# Interface substitutions in an antibody Fv directed at an Enterococcus DUF739 family protein

The target is a DUF739 family protein from Enterococcus, with the sequence: MMVLYRKPNSLEGKRVKKIDIVYDYELLKDKISEKGLTQETLAPKLNMSRTSLNLKMNSKSNFTQTEIKVMAELLNIPSKELGNYFFKGFVRKNVQNIGEVI

The starting Fv, numbered sequentially along each chain, is: VH: QVQLQESGPGLVKPSQTLSLTCSFSGFSESIDDIWVGWIRQPSGKGLEWLAHIGLNDYINYNPSLKSRLTISKDTSKNQVSLKITSVTAADTAVYFCARSGVAQSYFDSWGQGTLVTVSS VL: DIQMTQSTSSLSASVGDRVTITCRASQSVADFLNWYQQKPGKAVKLLIYWASKLQSGVPSRFSGSGSGTDYTLTISSLQQEDFATYFCQQSYGTPATFGQGTKLEIK

Computed backbone of the complex, before any changes:
């Protein structure tokens, strides 16, 4: 009988180009501040650490659909506005290349 | 609608561990998808929040009581448990479990409460 | 800890009266302020969440208002069944904390 191991998905010797979207969260940041929230008070409400929230706010990790839904309810963001708050962004081809070129 | 029922020992001696169980029925969501909190009320006094447990077993404790509390979830039994170690008379209270609403920001369904008395 | 103060411990009113109950926080709670009703022998009932949102199944005579540190529960036309103790509670910070309660007695 074989036991299958699941390694972390970081394949260090493999040059894999990742689609990387840098989201514009400025409206979201403004809304969070307007409600009197900080990353420290908001993160537990999203079932995450402050560090994890910071990574997501800096486009180092993505929000899940559940997290977006909870944030929209907490911040009173109408569903028709979700695009403006969570999905404005652009593909950044250079994120991995910046480390290589320099 | 979620129905919650607390179960506890009734009487506990000082220095022992108090164990409480919250049982769930009548819900359309998995117990893994809800947040549960514990609140207590000493006789004639205000309410005190103790702990929350929710998605991915993420846990928050009242910092003033954190060293004495353990909250856990048993999906197979559809139950949430709270343990309080080293009890004193100050732990005599009615203990409630409650379902939390969005982002643990309110308690939208409560159990009836169970009285626990700490006495020699 | 964020302290929640309900300065009135007991008040009396008649059926049909407009009743207000106030709650003050020791710091802004950013509308993460909830109101509960507690009756002897019954489960605690959520009335108002996030300062002003009416919980499903709660009569519309209940309303919440306020912001920052000062919040109010209003019963616009008091009914016989509204005899109870009312608690405010903040969920902005950890730990969540409750006011000491206001007992509403109906004349």
């Amino acid at each position: 009988m074989m036991v299958l191991y699941r390694k972390p998905n970081s394949l260090e010797g493999k040059r894999v180009k990742k689609i990387d979207i840098v989201y514009d969260y400025e409206l979201l940041k403004d809304k969070i501040s307007e409600k009197g929230l900080t990353q420290e008070t908001l993160a537990p409400k999203l079932n995450m650490s402050r560090t994890s929230l910071n990574l997501k706010m800096n486009s180092k990790s993505n929000f899940t659909q559940t997290e977006i839904k909870v944030m929209a309810e907490l911040l009173n963001i109408p569903s028709k506005e979700l695009g403006n708050y969570f999905f404005k962004g652009f593909v950044r081809k250079n994120v991995q290349n910046i480390g290589e070129v320099i | 609608q979620v129905q919650l029922q607390e179960s506890g020992p009734g009487l506990v001696k000082p220095s022992q561990t108090l164990s409480l169980t919250c049982s769930f029925s009548g819900f359309s969501e998995s117990i893994d998808d809800i947040w549960v909190g514990w609140i207590r009320q000493p006789s004639g006094k205000g309410l005190e929040w103790l702990a929350h447990i929710g998605l991915n077993d993420y846990i928050n404790y009242n910092p003033s009581l954190k060293s004495r509390l353990t909250i856990s979830k048993d999906t197979s039994k559809n139950q949430v448990s709270l343990k309080i170690t080293s009890v004193t008379a100050a732990d005599t209270a009615v203990y409630f479990c409650a379902r939390s609403g969005v982002a643990q920001s309110y308690f939208d369904s409560w159990g009836q409460g169970t009285l626990v008395t700490v006495s020699s | 800890d964020i302290q929640m103060t309900q300065s009135t411990s007991s008040l009396s009113a008649s059926v049909g009266d407009r009743v207000t109950i106030t709650c003050r926080a020791s710091q802004s709670v950013a509308d993460f302020l909830n109101w509960y009703q507690q009756k002897p022998g019954k489960a605690v009932k959520l009335l108002i969440y996030w300062a002003s949102k009416l919980q499903s199944g709660v009569p519309s005579r209940f309303s919440g208002s306020g912001s920052g540190t000062d919040y109010t529960l209003t019963i616009s036309s008091l009914q016989q069944e509204d005899f109870a103790t009312y608690f405010c509670q903040q969920s902005y910070g950890t730990p969540a904390t409750f006011g000491q309660g206001t007992k509403l007695e109906i004349k």

None of these binders has been made or assayed, and all structures and effects on binding are predictions.

## Contacts of CDR-L3 and the heavy-chain loops

The first design is heavy N56Y + light Y92F. Heavy Asn56 only grazes target Asn47, whereas light Tyr92 hydrogen-bonds to the backbone of target Gly36 and lies against Gly36, Leu37 and Thr41. The predicted consequence for complex formation is a large loss relative to the starting Fv, which remains the baseline. No reliable bound structure emerges. Phenylalanine lacks the tyrosine hydroxyl, so a missing hydrogen bond is a plausible cause, although the added bulk at heavy position 56 could also be responsible.

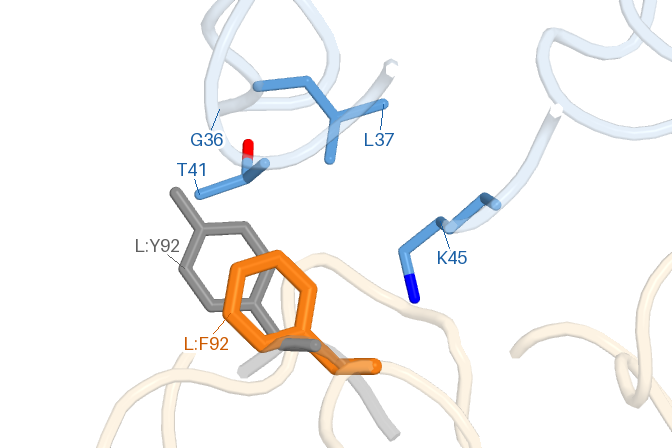
Light Y92F, with the old side chain in gray, the new one in orange, and target Gly36, Leu37, Thr41 and Lys45 in blue. In every panel, a dashed line is a polar contact in that particular model; the text goes by what most predictions agree on, which may be fewer bonds.

Light T94Y alters a CDR-L3 threonine that has no persistent contact with the target. Predicted affinity, with the baseline as reference, decreases sharply, and the substitution is dropped. The complex cannot be modelled with confidence, and no lost contact explains the result. The larger ring may crowd the interface or disturb the loop.

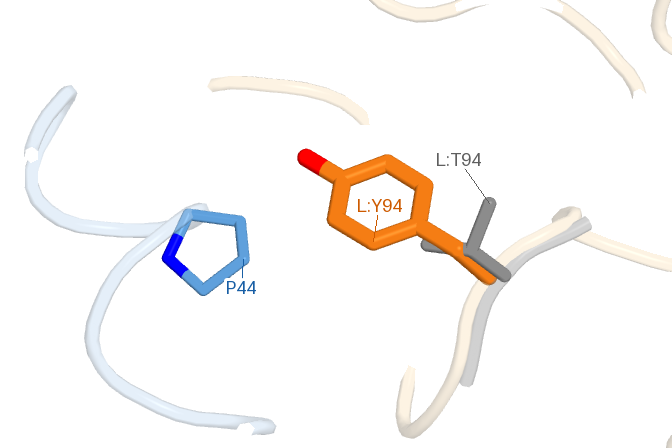
Light T94Y beside target Pro44, with the variant superimposed on the earlier design's pose.

Heavy L55F + light S91G changes two residues that hydrogen-bond through their own backbones, heavy Leu55 to target Asn47 and light Ser91 to target Lys45. Judged against the baseline, the pair confers diminished predicted binding and is not kept. The binding mode is uncertain. Both bonds could in principle survive, but glycine may loosen CDR-L3, or phenylalanine may fit poorly in CDR-H2.

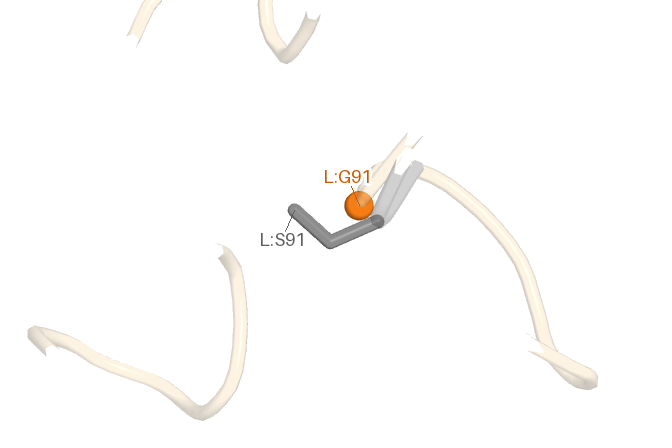
Light S91G, with no target residue near enough to be shown.

In heavy A103E + light Y92P, the alanine being replaced sits in CDR-H3 against target Lys45 and Leu74, while the tyrosine engages the target loop at Gly36. After these substitutions, the binder is expected to show a large loss in affinity, and the baseline stands. There is no dependable pose to inspect. Proline removes the aromatic ring and constrains the backbone, and glutamate may be too large or polar for the alanine's site despite the nearby lysine.

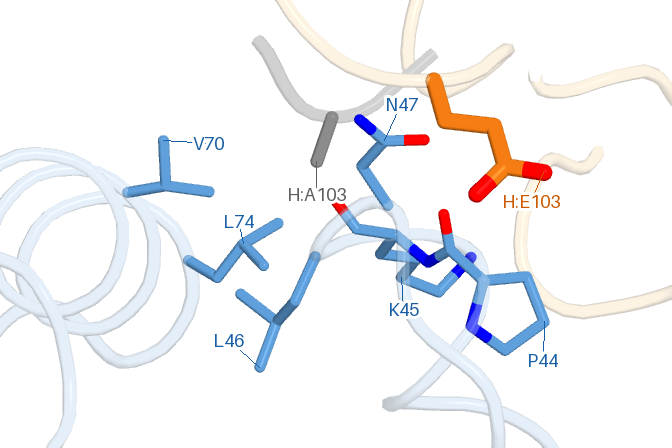
Heavy A103E overlaid on the earlier design's pose, among target Pro44, Lys45, Asn47, Val70 and Leu74.

Heavy Y58R + light K53H replaces a CDR-H2 tyrosine that rests on target Pro44, Asn47 and Met48, together with a CDR-L2 lysine that has no stable partner on the target. The computed effect on complex formation is a severe loss, so neither substitution is retained. The new contacts are unresolved. Arginine may be a poor replacement for a broad ring against proline and methionine, though an indirect effect of light His53 cannot be excluded.

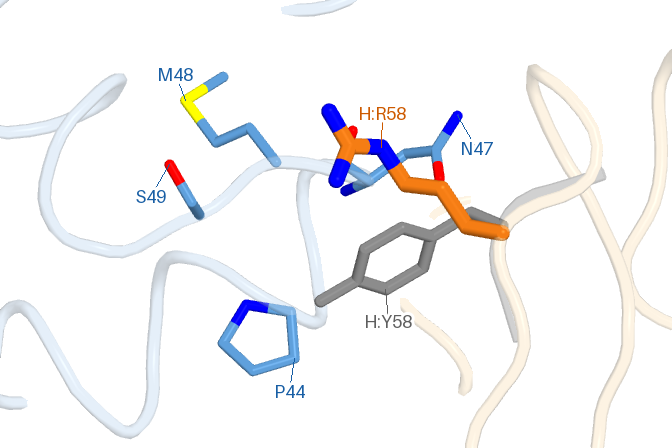
Heavy Y58R placed on the earlier design's pose, near target Pro44, Asn47, Met48 and Ser49.

## The light chain at the target's Gly36 loop

Light Y92T changes only the tyrosine that covers target Gly36, Leu37 and Thr41. Modelled affinity falls far below that of the baseline, and the Fv cannot be placed reliably on the target. This design shows that a change at light position 92 suffices for a large predicted loss. Threonine has a hydroxyl, but is probably too short to reach the target backbone or cover the same surface.

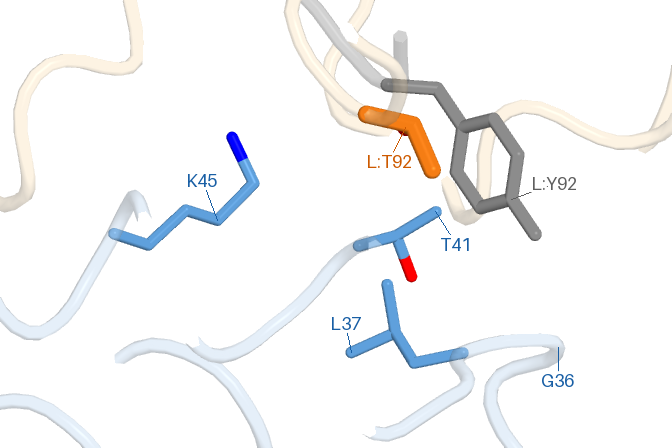
Light Y92T with target Gly36, Leu37, Thr41 and Lys45.

Light Y92I exchanges the same ring, and its hydrogen bond to target Gly36, for a branched hydrocarbon. Compared with the baseline, it confers weaker predicted binding, although the penalty is smaller than with threonine. The bound geometry is again in doubt. Isoleucine might preserve some nonpolar contact with target Leu37, but its side chain cannot form a hydrogen bond.

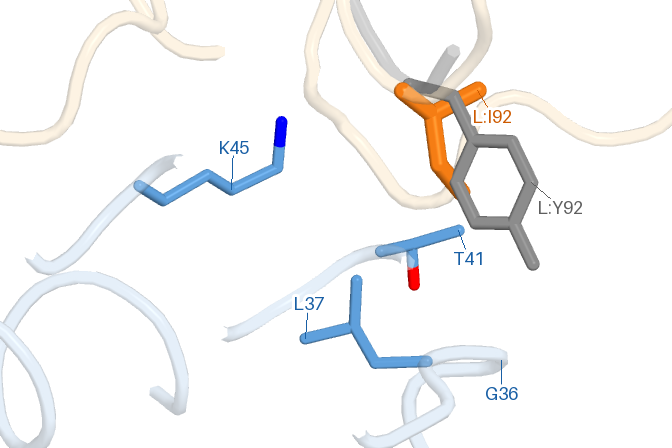
Light Y92I near target Gly36, Leu37, Thr41 and Lys45.

Light Y92R puts a long, positively charged side chain where the tyrosine meets target Gly36, Leu37 and Thr41. With this substitution, the binder is predicted to show much lower affinity than the baseline, and no trustworthy complex results. Length and hydrogen-bonding capacity appear insufficient without the ring, and the charge may be unfavorable near target Lys45. None of these single replacements is carried forward.

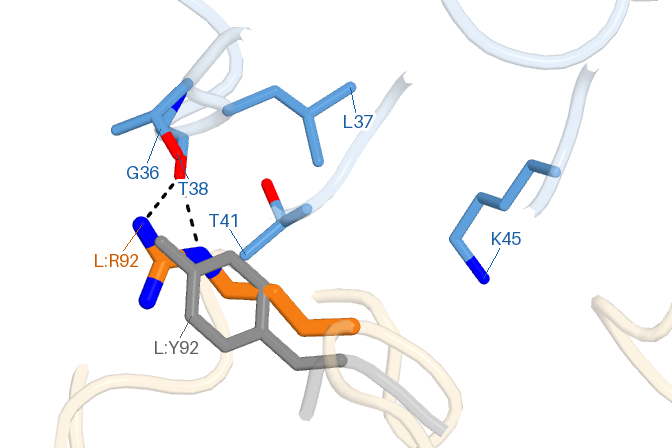
Light Y92R with target Gly36, Leu37, Thr38, Thr41 and Lys45.

Heavy A103E + light Y92L again replaces the alanine touching target Lys45 and Leu74, now with leucine in place of the tyrosine at the target's Gly36 loop. The predicted result for complex formation is a large loss, leaving the baseline unchanged. No pose is well supported. Because other replacements of light Tyr92 are harmful alone, the leucine could account for the outcome, and the effect of heavy Glu103 remains unknown.

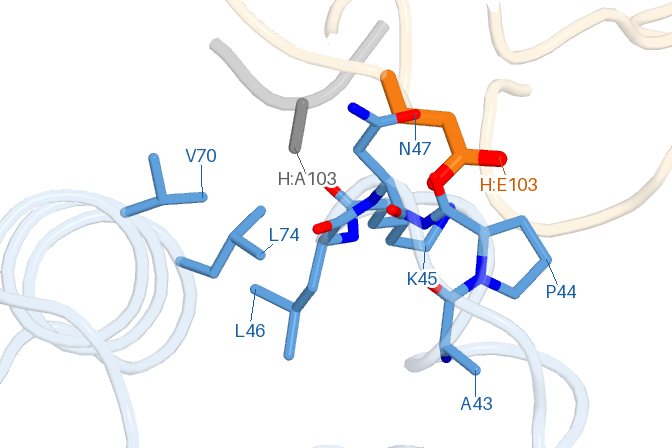
Heavy A103E superimposed on the earlier design's pose, with target Ala43, Pro44, Lys45, Leu46, Asn47, Val70 and Leu74.

Heavy L55I + light A30I alters the leucine whose backbone bonds to target Asn47 and a CDR-L1 alanine that abuts target Gly36. Relative to the baseline, computed affinity decreases steeply, and both substitutions are discarded. The structure is too uncertain to assign contacts. Isoleucine branches close to the backbone, which could distort CDR-H2 or prevent the close approach that alanine allows in CDR-L1.

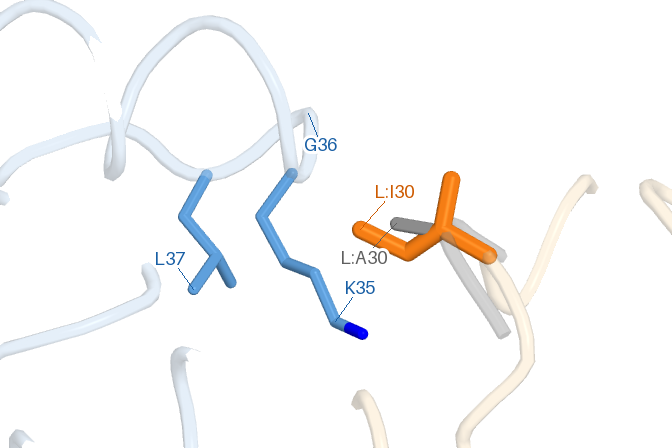
Light A30I beside target Lys35, Gly36 and Leu37.

## The heavy chain at target Pro44, Lys45 and Asn47

Heavy L55D replaces only the leucine that bonds through its backbone to target Asn47. Judged against the baseline, it confers reduced predicted binding and is set aside. With no settled pose, the cause is unclear. The side chain evidently matters even though the bond comes from the backbone, perhaps because the shape of leucine helps to seat the loop.

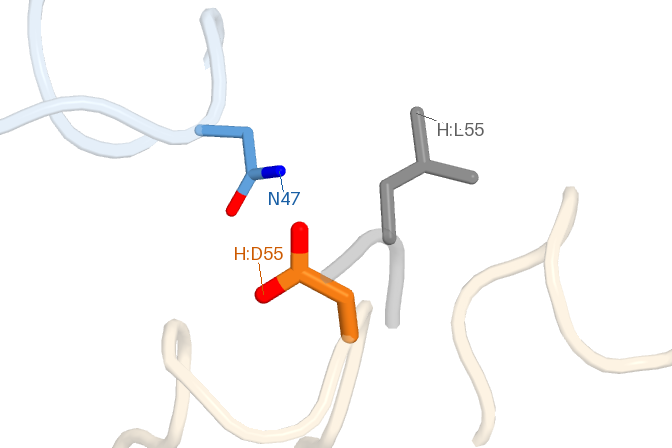
Heavy L55D near target Asn47, with the variant overlaid on the earlier design's pose.

Heavy Y58F + heavy Q104F removes the hydroxyl from the ring lying on target Pro44, Asn47 and Met48, and replaces a CDR-H3 glutamine that hydrogen-bonds to the backbone of target Pro44. The binder is expected to show approximate parity in affinity with the baseline, which is retained. Heavy Phe58 now lies against target Asn47 alone, and heavy Phe104 finds no lasting contact. Elsewhere, heavy Leu55 gains contact with target Thr66, while heavy Trp35 loses target Asn47, light Phe32 loses target Leu74 and light Trp50 loses target Glu73. The Fv seems to settle somewhat differently, but the contacts do not explain why predicted affinity holds.

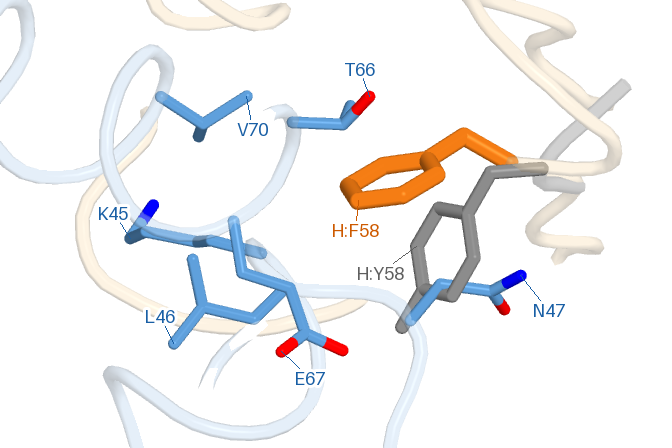
Heavy Y58F with target Lys45, Leu46, Asn47, Thr66, Glu67 and Val70, the old binder being superimposed on the new pose.

Heavy S105D introduces a carboxylate at a CDR-H3 serine that does not consistently touch the target. The predicted consequence for complex formation is a gain, and this design becomes the baseline. Heavy Asp105 forms a salt bridge with target Lys45, while the hydrogen bond from heavy Gln104 to target Pro44 disappears. The charge pair probably outweighs that loss by complementing a lysine already held by light Phe32 and Ser91.

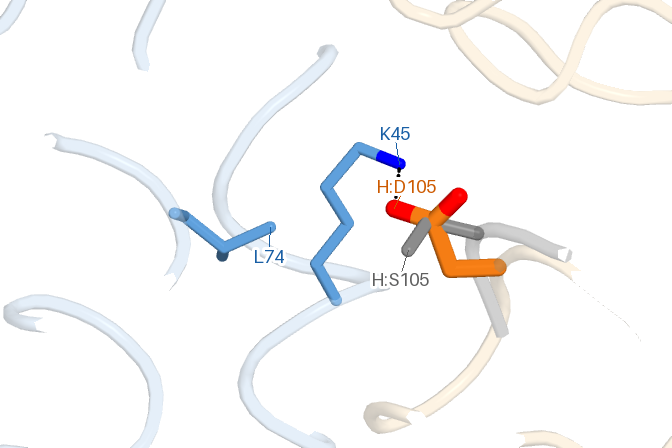
Heavy S105D with target Lys45 and Leu74.

Heavy L55Y is made on this new baseline, in which the leucine only brushes target Asn47 and Thr66. Predicted affinity decreases, so leucine stays. The tyrosine makes just a glancing contact with target Asn47, apparently adding bulk without a useful interaction. Together with the aspartate result, this suggests a preference for a moderately sized nonpolar residue, although such slight contacts explain little.

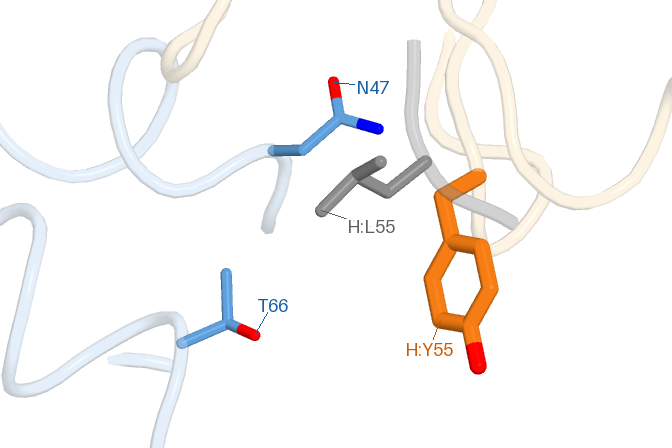
Heavy L55Y near target Asn47 and Thr66.

## CDR-H3 at the target's Val70 helix, and neighboring loops

Heavy V102M + light T94Y lengthens a CDR-H3 residue that rests on target Val70 and Glu73, and again replaces the light-chain threonine that lacks a regular target contact. Against the baseline, the pair confers greatly diminished predicted binding and is rejected. No credible bound arrangement is found. Light T94Y causes a large predicted loss by itself and is the likelier cause, so this design says little about methionine.

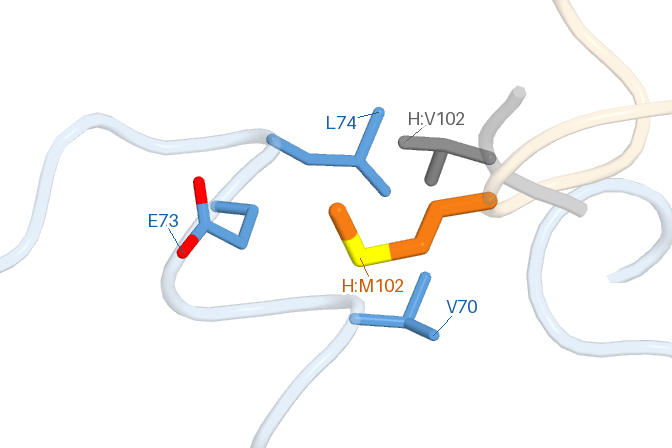
Heavy V102M with target Val70, Glu73 and Leu74.

Heavy W35N + heavy V102M replaces a CDR-H1 tryptophan lying against target Asn47, along with the valine on target Val70 and Glu73. After these substitutions, the binder is predicted to show a large gain in affinity over the baseline, and both are kept. Heavy Asn35 hydrogen-bonds to target Asn47, as now does the unchanged heavy His52, while heavy Met102 contacts target Val70 but not Glu73. Exchanging the bulky indole for a small amide plausibly gives target Asn47 access to both polar partners. Methionine may also fit the helix well, and since neither substitution is examined alone, the gain belongs to the pair.

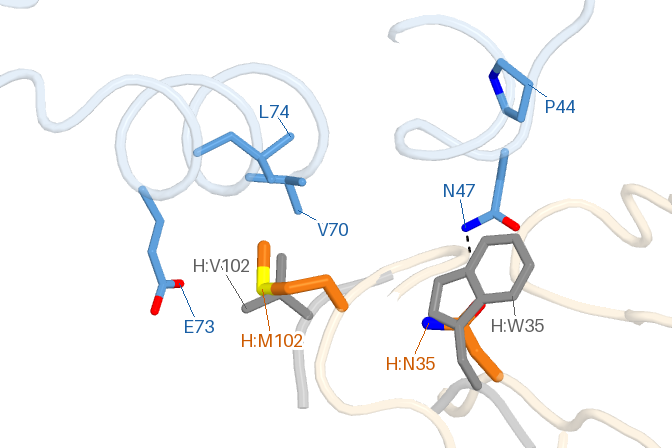
Heavy W35N + heavy V102M with target Pro44, Asn47, Val70, Glu73 and Leu74.

## The interface as a whole

The best design overall carries heavy W35N + heavy V102M + heavy S105D with the original light chain. It is predicted to bind far better than the starting Fv, and its interface is modelled with confidence.

Its sequence is: VH: QVQLQESGPGLVKPSQTLSLTCSFSGFSESIDDINVGWIRQPSGKGLEWLAHIGLNDYINYNPSLKSRLTISKDTSKNQVSLKITSVTAADTAVYFCARSGMAQDYFDSWGQGTLVTVSS VL: DIQMTQSTSSLSASVGDRVTITCRASQSVADFLNWYQQKPGKAVKLLIYWASKLQSGVPSRFSGSGSGTDYTLTISSLQQEDFATYFCQQSYGTPATFGQGTKLEIK

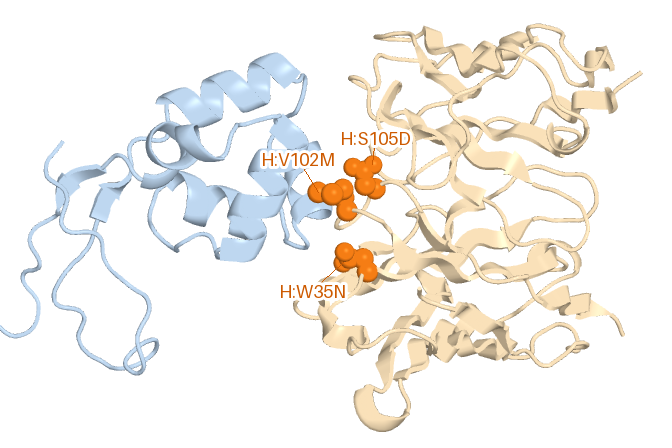
The whole final complex, with the target in pale blue, the binder in pale orange and the side chains that differ from the start as orange spheres.

The predictions favor a binder that gives target Lys45 and Asn47 complementary polar partners. Lys45 is met by an acidic side chain at heavy position 105, the backbone of light Ser91 and the ring of light Phe32. Asn47 is met by compact hydrogen-bonding residues, heavy Asn35 and His52, with heavy Leu55 and Tyr58 alongside. Heavy Gln104 again bonds to the backbone of target Pro44 in the final complex, although that bond appears dispensable.

Around this center, the predictions favor aromatic and nonpolar side chains. Heavy Tyr58 extends over target Pro44 and Met48, heavy Met102 meets target Val70, and light Trp50 lies on target Glu73 and Leu74. At the target's Gly36 loop, the small light Ala30 accompanies light Tyr92, which supplies both a ring and a hydrogen bond.

The changes most clearly disfavored are replacement of light Tyr92, tyrosine at light position 94, and aspartate or tyrosine at heavy position 55. Arginine at heavy 58, glutamate at heavy 103, glycine at light 91 and added bulk at light 30 or heavy 56 also warrant caution, though their predicted losses arise only in combination with another substitution.